# Mutations in a Minibinder against Nucleoside 2-Deoxyribosyltransferase

The target was nucleoside 2-deoxyribosyltransferase, possibly a single domain of it. The binder was a 73-residue minibinder. Structures and changes in binding alike were computed, never measured in the laboratory.

Target sequence: MKIYIASRFHKKEEVKKLYKLFINKGHKISSDWTLHKRIKPYKENQEIASQYATEDVKGVKNSDIFIMISDEVGTGMYTELGVAIASHVEFNKPKIYIIGDHKERSMFHFHPSINLKNNIEEVLKEIDK

Starting design: GVQELIERLLDRARRILRFRGFSDPSVEDAADNDREVGERVAARARSRGASDSGTESAVARAINQALLEDLLD

Computed backbone of the complex, before any changes:
Amino acid sequence: MKIYIASRFHKKEEVKKLYKLFINKGHKISSDWTLHKRIKPYKENQEIASQYATEDVKGVKNSDIFIMISDEVGTGMYTELGVAIASHVEFNKPKIYIIGDHKERSMFHFHPSINLKNNIEEVLKEIDK
Amino acid sequence: GVQELIERLLDRARRILRFRGFSDPSVEDAADNDREVGERVAARARSRGASDSGTESAVARAINQALLEDLLD
Repeated sequence: MKIYIASRFHKKEEVKKLYKLFINKGHKISSDWTLHKRIKPYKENQEIASQYATEDVKGVKNSDIFIMISDEVGTGMYTELGVAIASHVEFNKPKIYIIGDHKERSMFHFHPSINLKNNIEEVLKEIDK
Repeated sequence: GVQELIERLLDRARRILRFRGFSDPSVEDAADNDREVGERVAARARSRGASDSGTESAVARAINQALLEDLLD
């Protein structure tokens, strides 16, 4: 299955480890944003920001499994959650998971398409059959 | 001067990011990126004829925006 993991950018090393775990279990990566450079502020890096945003939106739309590592904030990852929800409502994919401790912060955490889990191990148990 | 301002803004940003739980590698990656941005913004402002204070204002705006994006994104 093609996996997309959304997270805060500064947690990219954690996401790299998770992608290795999913690959070892026979999954594929939809799009690997952890290879992107830090390009802040975006106003000073508009062309590459546009390219990265285009890649990420496509990566979310093409995924079979979308996993967000929850946080208090994360404008990029919350935008990607919205893309995942819209894709799921229209095309019945991706399957959407949110993990971690910040699963009540937005009304979108309660959208019917979302599977709230405590951690990645719970997600793996559900998808590794 | 502008370089001194850049280093002061980076030091403040490091403190804020560490308080918010960013790892040391993430904090230094942000500082390296923001130094390059500040230098590029300064050079652009000078090429357009900005005063010293105008150049410093442009640099501060760019670095502070990068910090805001780190905190929110």

The starting design met the target mainly through helices 2 and 3. At the start of the chain's contact region, binder F22, in a loop, lay against target H10. Along helix 2, binder A30 rested on target R38 and V37 on P41 and E44. Binder R40 and R44 both formed salt bridges with target E44, and R40 also bonded to N45 and to the backbone of E44. On helix 3, binder Q65, A66 and E69 covered target P41 and its neighbors, and the E69 side chain reached the backbone of Y42. The end of the chain was densely engaged. Binder D70 paired with target R38 and K40, L72 made backbone hydrogen bonds with G74 and T75, and D73 combined a salt bridge to K40 with hydrogen bonds to Y42, T75 and the backbones of R8 and G76 or their side chains.

Each round placed one or more mutations on the template, meaning the best design so far. A round's design became the new template only if it was predicted to bind better.

## Round 1: S26N + N33F + D70N

Round 1 tested S26N + N33F + D70N on the starting design. Binder S26 only grazed target H10, and N33 was similarly marginal at R38 and K40. D70 did more, with salt bridges to target R38 and K40 and a backbone hydrogen bond to R8. Swapped into the template, the combined change was predicted to impair binding to the target by a large margin, so the starting design stayed. The model gave no reliable placement, and the new contacts could not be read. One plausible factor was D70N, which removed a negative charge facing two basic residues.

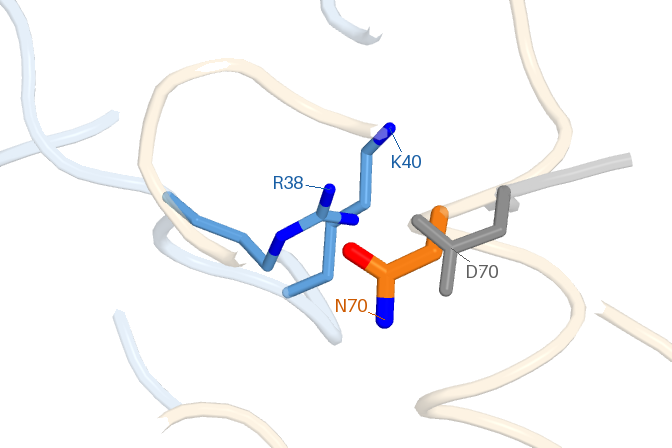
D70N laid onto the earlier design's pose, with the old side chain in gray, the new one in orange and target residues R38 and K40 in blue. Only one of the repeated predictions is pictured each time, with dashes for its possible hydrogen bonds; the text goes by what most predictions agree on, which may be fewer bonds.

## Round 2: S26P + N33R + L71A

Round 2 tested S26P + N33R + L71A on the same template. Binder S26 and N33 had only slight contact with the target, at H10 and at R38 and K40 respectively. L71 contributed a hydrogen bond from its backbone to target R8. The S26P + N33R + L71A change was predicted to hurt binding badly, and the template was kept. The binder's position was again too uncertain to list new contacts. N33R may have contributed, since it brought a positive charge toward target R38 and K40, which are also positive.

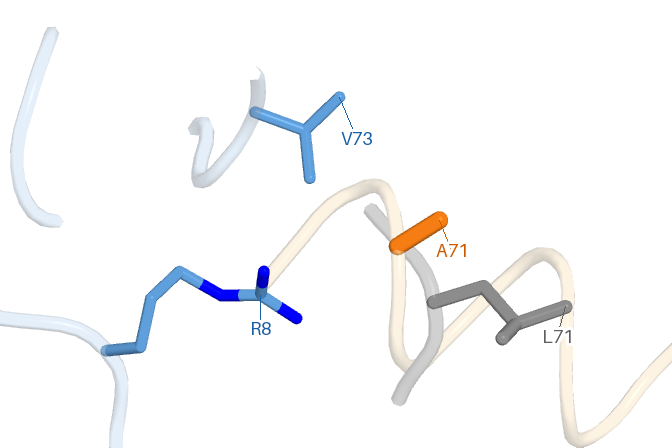
L71A near target residues R8 and V73.

## Round 3: V41I + A62S

Round 3 tested V41I + A62S, still on the starting design. Binder V41, on helix 2, rested against target E44, while A62, on helix 3, just reached P41. Owing to V41I + A62S, the complex was predicted to weaken greatly, and the template did not change. No dependable pose came out of the model. Both substitutions were small, and the available contacts did not explain so large a loss.

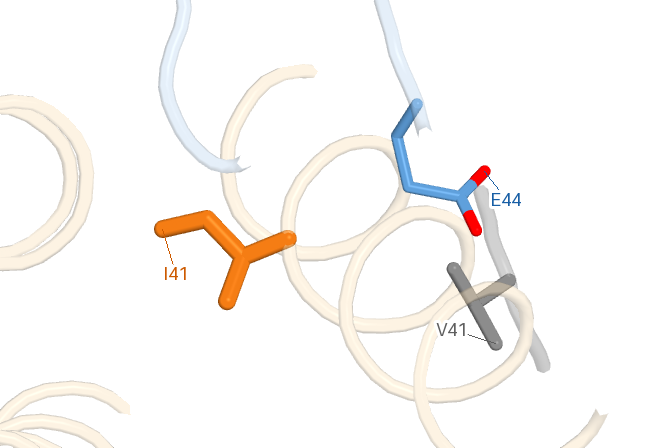
V41I laid onto the earlier design's pose, beside target residue E44.

## Round 4: S26E + D29E + A62I

Round 4 tested S26E + D29E + A62I on the starting design. All three old residues sat at the margin of the interface: binder S26 by target H10, D29 by R38 and A62 by P41. Swapped into the template, the combined change was predicted to boost binding to the target plainly, and this design became the new template. E26 now lay against target H10, E29 still made only light contact with R38, and I62 covered P41, K43 and E44. D73 gained a backbone hydrogen bond with F9. In exchange, R40 lost its bond to the E44 backbone, V41 its contact with E44, and D70 its salt bridge with K40. The larger nonpolar side chain of I62 probably covered more of the target than alanine had, but the round did not separate the three mutations.

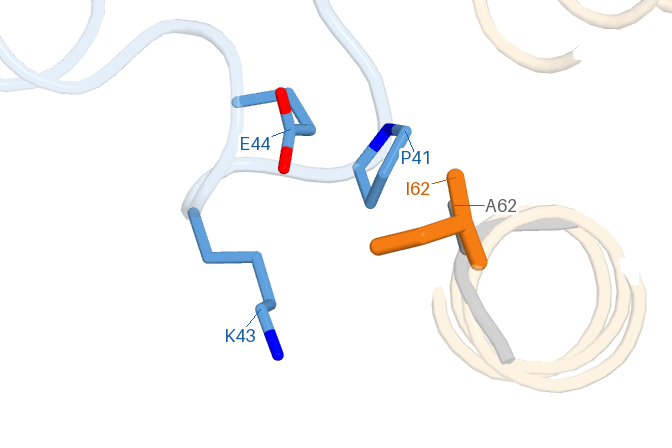
A62I near target residues P41, K43 and E44.

## Round 5: D34N + R40E + L71I

Round 5 tested D34N + R40E + L71I on the round 4 design. Binder D34 formed a salt bridge with target R38, R40 formed one with E44, and L71 supplied its backbone bond to R8. The D34N + R40E + L71I change was predicted to hurt binding severely, so the template stayed in place. N34 kept a hydrogen bond to R38 and I71 kept the backbone bond, but E40 had no lasting contact. New salt bridges joined E29 to K12 and D70 to K40, while A30 and N33 lost contacts with R38, and V37 lost its contact with E44. A likely contributor was R40E, which set a negative side chain near the negative E44 of the target.

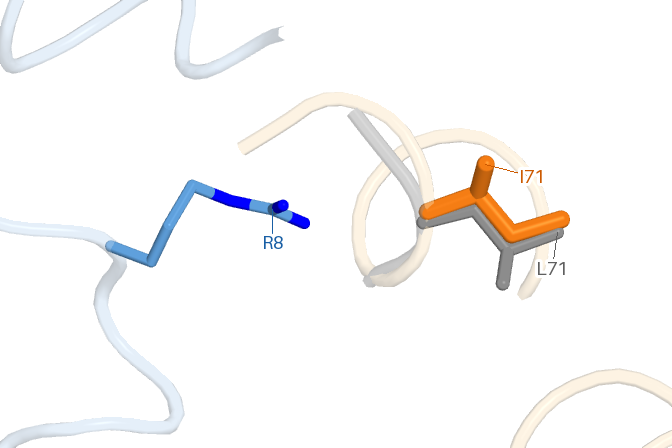
L71I near target residue R8.

## Round 6: F22T + D34Y + A66Y

Round 6 tested F22T + D34Y + A66Y on the round 4 design. Binder F22 lay against target H10, D34 held its salt bridge with R38, and A66 sat snugly on K40 and P41. Owing to F22T + D34Y + A66Y, the complex was predicted to weaken by a large margin, and the template was retained. The model could not settle on a pose, which left the new contacts unknown. Crowding at position 66 was one possible cause, because tyrosine is far larger than the alanine that had fitted directly against the target.

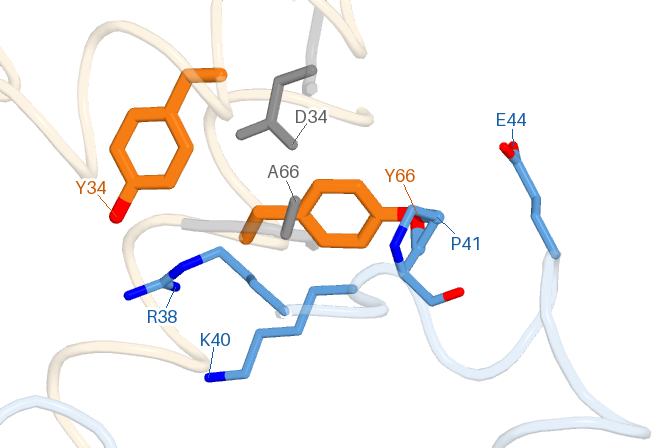
A66Y and D34Y near target residues R38, K40, P41 and E44.

## Round 7: R40Q + L71F + D73A

Round 7 tested R40Q + L71F + D73A on the round 4 design. Binder R40 paired with target E44, and L71 bonded to R8 through its backbone. D73 made backbone bonds to R8 and F9, while its side chain engaged K40 and Y42. Swapped into the template, the combined change was predicted to impair binding to the target severely, and it was not carried forward. All the backbone bonds at 71 and 73 survived. Q40 had no steady contact, A73 no longer engaged K40 or Y42, N33 lost its bond to R38, and V37 came away from P41. The loss probably reflected missing charge pairs, since R40Q and D73A each removed one.

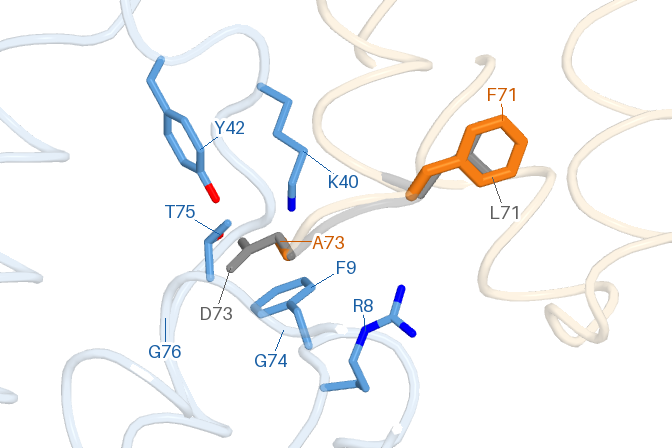
D73A and L71F near target residues R8, F9, K40, Y42, G74, T75 and G76.

## Round 8: R20F + A66L + D73E

Round 8 tested R20F + A66L + D73E on the round 4 design. Binder R20, on helix 1, had no steady contact with the target. A66 rested on target K40 and P41, and D73 served as the charged anchor at K40, with bonds to Y42 and the backbone contacts to R8 and F9. The R20F + A66L + D73E change was predicted to hurt binding plainly, and the template remained as it was. F20 still touched nothing, and L66 kept its predecessor's contacts. E73 held the salt bridge with K40 and the bonds to R8 and Y42, but lost the backbone bond with F9. E29 and D70 gained salt bridges with K12 and K40, while A30 left R38 and V37 left E44. Glutamate keeps the charge of aspartate but is longer, which may have suited this tight spot less well.

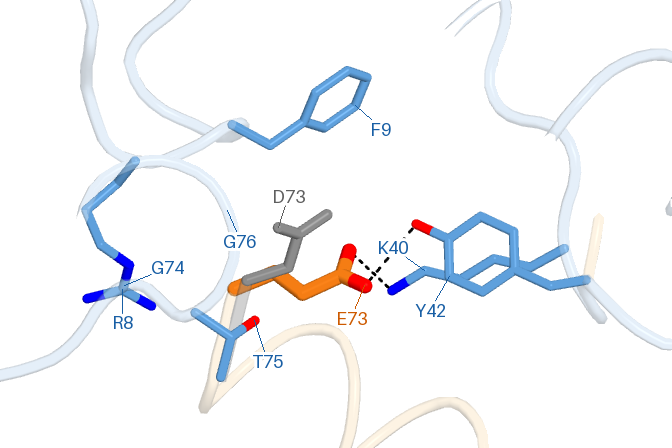
D73E near target residues R8, F9, K40, Y42, G74, T75 and G76.

## Round 9: P25I + D34Y

Round 9 tested P25I + D34Y on the round 4 design. Binder P25, at the beginning of helix 2, had no steady contact with the target, whereas D34 formed a salt bridge with target R38. Owing to P25I + D34Y, the complex was predicted to strengthen greatly, and this design replaced the template. Neither I25 nor Y34 had a steady contact of its own. The visible gain was at E26, which formed salt bridges with target K12 and R38 despite lying close to the like-charged E13. N33 lost its bond to the R38 side chain, and I62 no longer covered K43. The new E26 charge pairs may explain part of the improvement, but the contacts did not show how either mutation produced it.

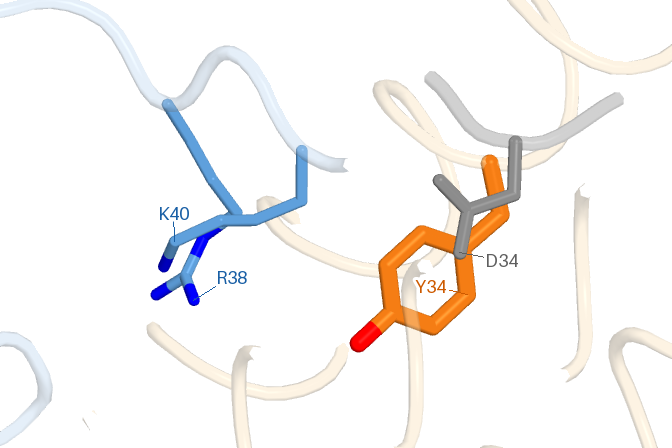
D34Y near target residues R38 and K40.

## Round 10: E29D + R44A + E69P

Round 10 tested E29D + R44A + E69P on the round 9 design. In this template, binder E29 paired with target K12 and R38 and lay along R38. R44 paired with E44, and E69 rested on P41 while its side chain bonded to the Y42 backbone. Swapped into the template, the combined change was predicted to impair binding to the target severely, leaving the round 9 design in place. D29 kept both salt bridges but not the close contact with R38, A44 touched nothing, and P69 moved onto K40 without the Y42 bond. R40 also lost its salt bridge and backbone bond to E44. Proline is poorly suited to the body of a helix, so E69P may have disturbed helix 3.

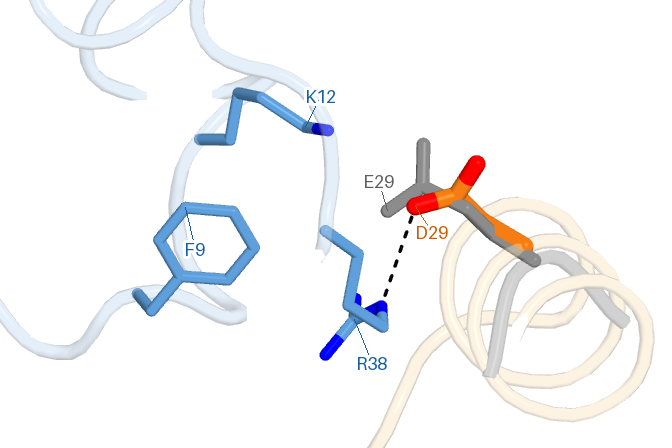
E29D near target residues F9, K12 and R38.

## Round 11: E26D + E69D + D70L

Round 11 tested E26D + E69D + D70L on the round 9 design. Binder E26 lay on target H10 and formed salt bridges with K12 and R38. E69 contacted P41 and the Y42 backbone, and D70 paired with R38 and K40. The E26D + E69D + D70L change was predicted to hurt binding by a large margin, and the template was unchanged. The pose was too uncertain to show what replaced those contacts. D70L was a plausible contributor, as leucine cannot form the charge pairs that aspartate made with R38 and K40.

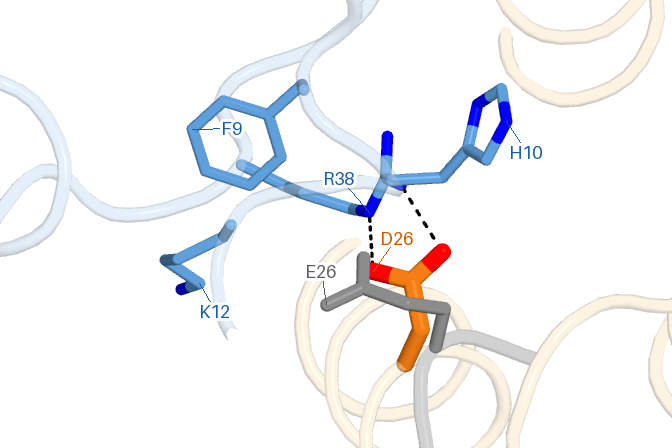
E26D near target residues F9, H10, K12 and R38.

## Round 12: A30Y + N33Q + D70Y

Round 12 tested A30Y + N33Q + D70Y on the round 9 design. Binder A30 sat against target R38. N33 contacted R38, I39 and K40, and its side chain bonded to the K40 backbone. D70 again supplied salt bridges to R38 and K40. Owing to A30Y + N33Q + D70Y, the complex was predicted to weaken greatly, so the mutations were dropped. No trustworthy set of contacts emerged. Bulk may have mattered at position 30, where a tyrosine had to occupy the space of a small alanine already touching the target.

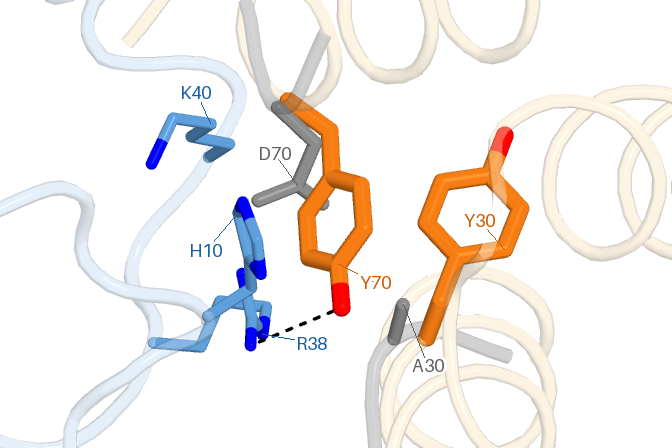
D70Y and A30Y near target residues H10, R38 and K40.

## Round 13: F22W + A66K + D73P

Round 13 tested F22W + A66K + D73P on the round 9 design. Binder F22 lay on target H10, A66 on K40 and P41, and D73 held K40 and Y42 with its side chain and R8 and F9 with its backbone. Swapped into the template, the combined change was predicted to impair binding to the target severely, and the round 9 design stayed. The model did not place the binder with any certainty. A66K may have played a part by bringing a positive charge up to the positive K40 of the target.

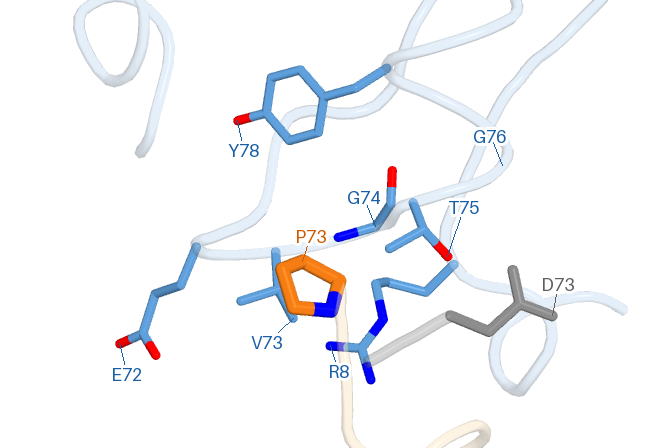
D73P laid onto the earlier design's pose, near target residues R8, E72, V73, G74, T75, G76 and Y78.

## Round 14: E29V + V37T + R40Y

Round 14 tested E29V + V37T + R40Y on the round 9 design, all on helix 2. Binder E29 paired with target K12 and R38, and V37 rested on P41 and E44. R40 formed a salt bridge with E44 and bonded to N45 and the E44 backbone. The E29V + V37T + R40Y change was predicted to hurt binding greatly, and the template was kept. New contacts could not be assigned. The likeliest reason was lost charge pairing, since neither valine at 29 nor tyrosine at 40 could replace the salt bridges.

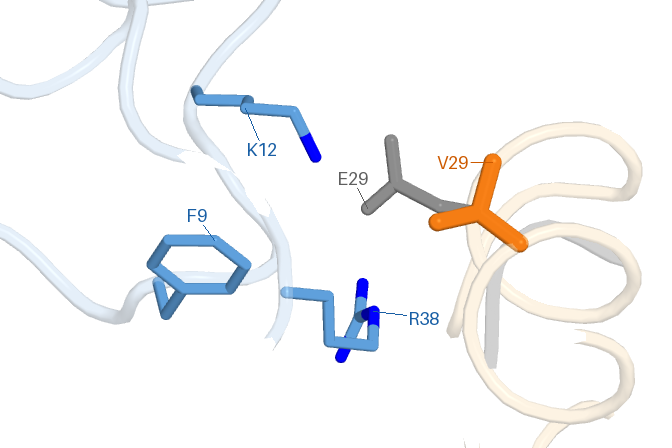
E29V laid onto the earlier design's pose, near target residues F9, K12 and R38.

## Round 15: N33I + V41N + I62L

Round 15 tested N33I + V41N + I62L on the round 9 design. Binder N33 touched target R38, I39 and K40 and bonded to the K40 backbone. V41 made slight contact with E44, and I62 covered P41 and E44. Owing to N33I + V41N + I62L, the complex was predicted to weaken plainly, and the template carried on unaltered. I33 contacted only R38, N41 gained a hydrogen bond to E44, and L62 had just light contact with P41, K43 and E44. V37 left E44, and R40 lost its bond to the E44 backbone. N33I probably contributed, because isoleucine has no polar group with which to keep the K40 bond.

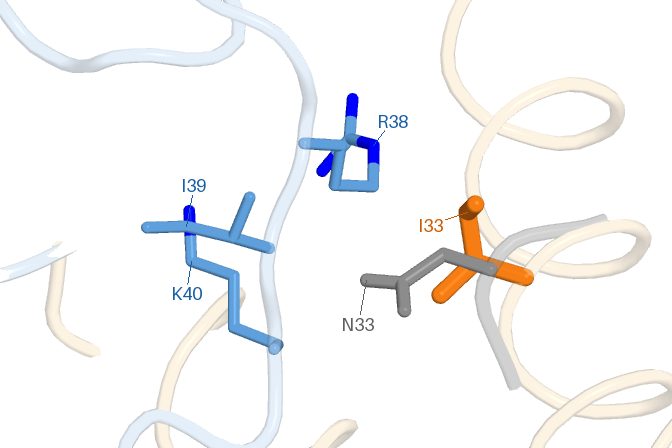
N33I near target residues R38, I39 and K40.

## Round 16: E29Y + D73T

Round 16 tested E29Y + D73T on the round 9 design. Binder E29 formed salt bridges with target K12 and R38, and D73 formed one with K40 beside its bonds to R8, F9 and Y42. Swapped into the template, the E29Y + D73T change was predicted to impair binding to the target plainly, so neither mutation was adopted. Y29 only brushed K12 and R38. T73 kept the backbone bonds and a hydrogen bond to K40, but lost Y42. A30 and D70 also lost close contact with R38. Both mutations replaced an acid facing basic residues with an uncharged side chain, a probable source of the loss.

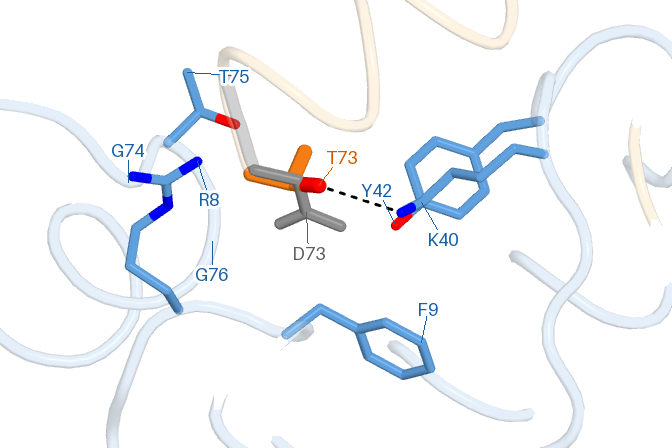
D73T near target residues R8, F9, K40, Y42, G74, T75 and G76.

## Round 17: E29D + Q65R + D70V

Round 17 tested E29D + Q65R + D70V on the round 9 design. Binder E29 paired with target K12 and R38, Q65 rested on P41 and K43, and D70 paired with R38 and K40. The E29D + Q65R + D70V change was predicted to hurt binding severely, and the template held. D29 preserved its salt bridges, R65 contacted P41 but no longer K43, and V70 touched only K40. E26 lost its salt bridge with K12, and L72 lost its backbone bonds with G74 and T75. Repulsion between R65 and the like-charged K43 may have contributed.

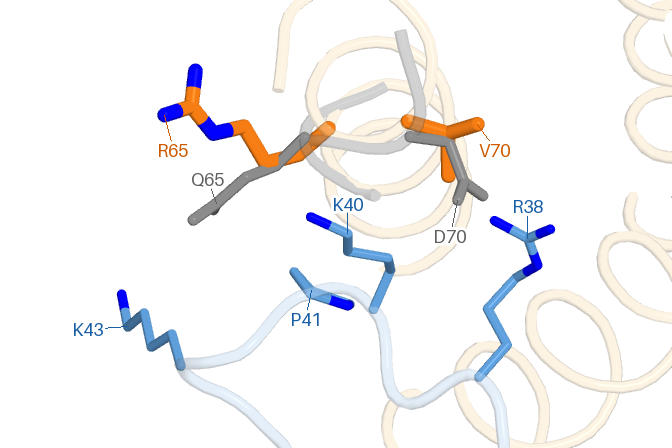
D70V and Q65R near target residues R38, K40, P41 and K43.

## Round 18: F22K + D70N

Round 18 tested F22K + D70N on the round 9 design. Binder F22 lay against target H10, and D70 formed salt bridges with R38 and K40. Owing to F22K + D70N, the complex was predicted to weaken by a large margin, and the template was retained. The resulting pose was not reliable enough to describe. Both mutations made the binder more positive beside a strongly basic part of the target, which was a reasonable explanation but not a proven one.

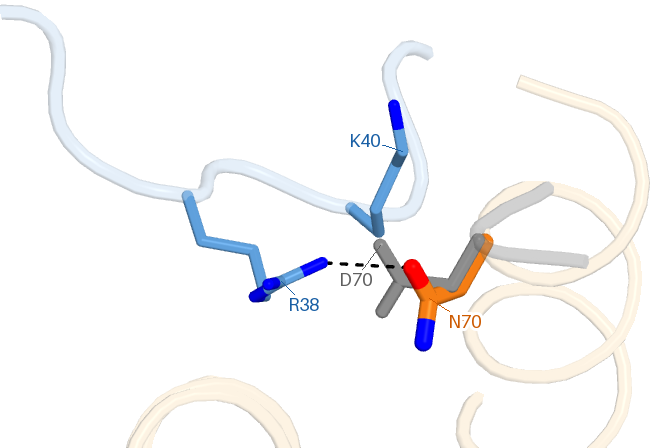
D70N near target residues R38 and K40.

## Round 19: E69F + D70E + D73Y

Round 19 tested E69F + D70E + D73Y on the round 9 design. Binder E69 touched target P41 and bonded to the Y42 backbone, D70 paired with R38 and K40, and D73 held R8, F9, K40 and Y42. Swapped into the template, the combined change was predicted to impair binding to the target severely, and the template was not replaced. F69 spread over K40, P41 and Y42 but lost the backbone bond. E70 kept both salt bridges and added a backbone bond to R8. Y73 touched only T75. The losses at position 73 were the likeliest cause, since tyrosine lacks the negative charge that had paired with K40.

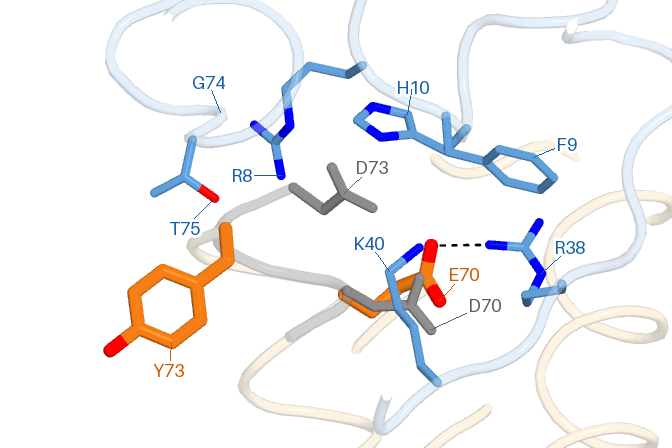
D73Y and D70E near target residues R8, F9, H10, R38, K40, G74 and T75.

## The best design

The best design was the one from round 9, which carried S26E + D29E + A62I + P25I + D34Y relative to the start. It was predicted to bind far better than the starting design, with a confidently modelled interface.

Final design: GVQELIERLLDRARRILRFRGFSDIEVEEAADNYREVGERVAARARSRGASDSGTESAVARIINQALLEDLLD

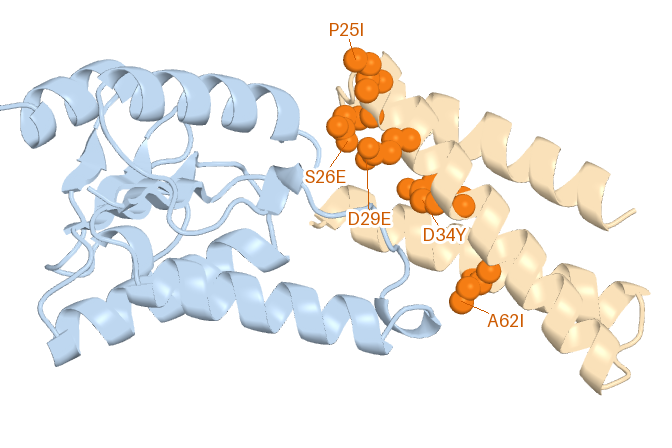
The whole final complex, with the target in pale blue, the binder in pale orange and the side chains that differ from the start as orange spheres.

## What this target wants from a binder

The predictions favored a binder that answers the target's basic patch with acids. Binder E26, E29, D70 and D73 together faced target K12, R38 and K40. Uncharged replacements at 29, 70 and 73 appeared only in designs predicted to be worse. Charge alone was not sufficient: E26D, E29D, D70E and D73E also fell in losing combinations, so side-chain length may matter too.

The opposite charge was favored near target E44, where binder R40 and R44 formed salt bridges. Every replacement tried at either position accompanied a predicted loss. Around target P41, the better designs used a compact nonpolar surface made by V37, I62 and A66, with Q65 alongside. Larger or positive side chains at 66 did not pay off in the combinations tried, and neither did tyrosine at 30. Two polar residues looked worth keeping, N33 for the K40 backbone and E69 for the Y42 backbone. F22 was the aromatic contact for H10, and none of its replacements was in an improved design. The backbone bonds of L71, L72 and D73 tied down the end of the chain.

The main things to avoid were positive side chains beside R38, K40 and K43, negative ones beside E44, and proline late in helix 3. These remain cautious lessons, because every round combined mutations and none was tested alone. The P25I + D34Y gain is a further caution: residues without steady target contact can accompany a large predicted improvement that the contacts do not fully explain.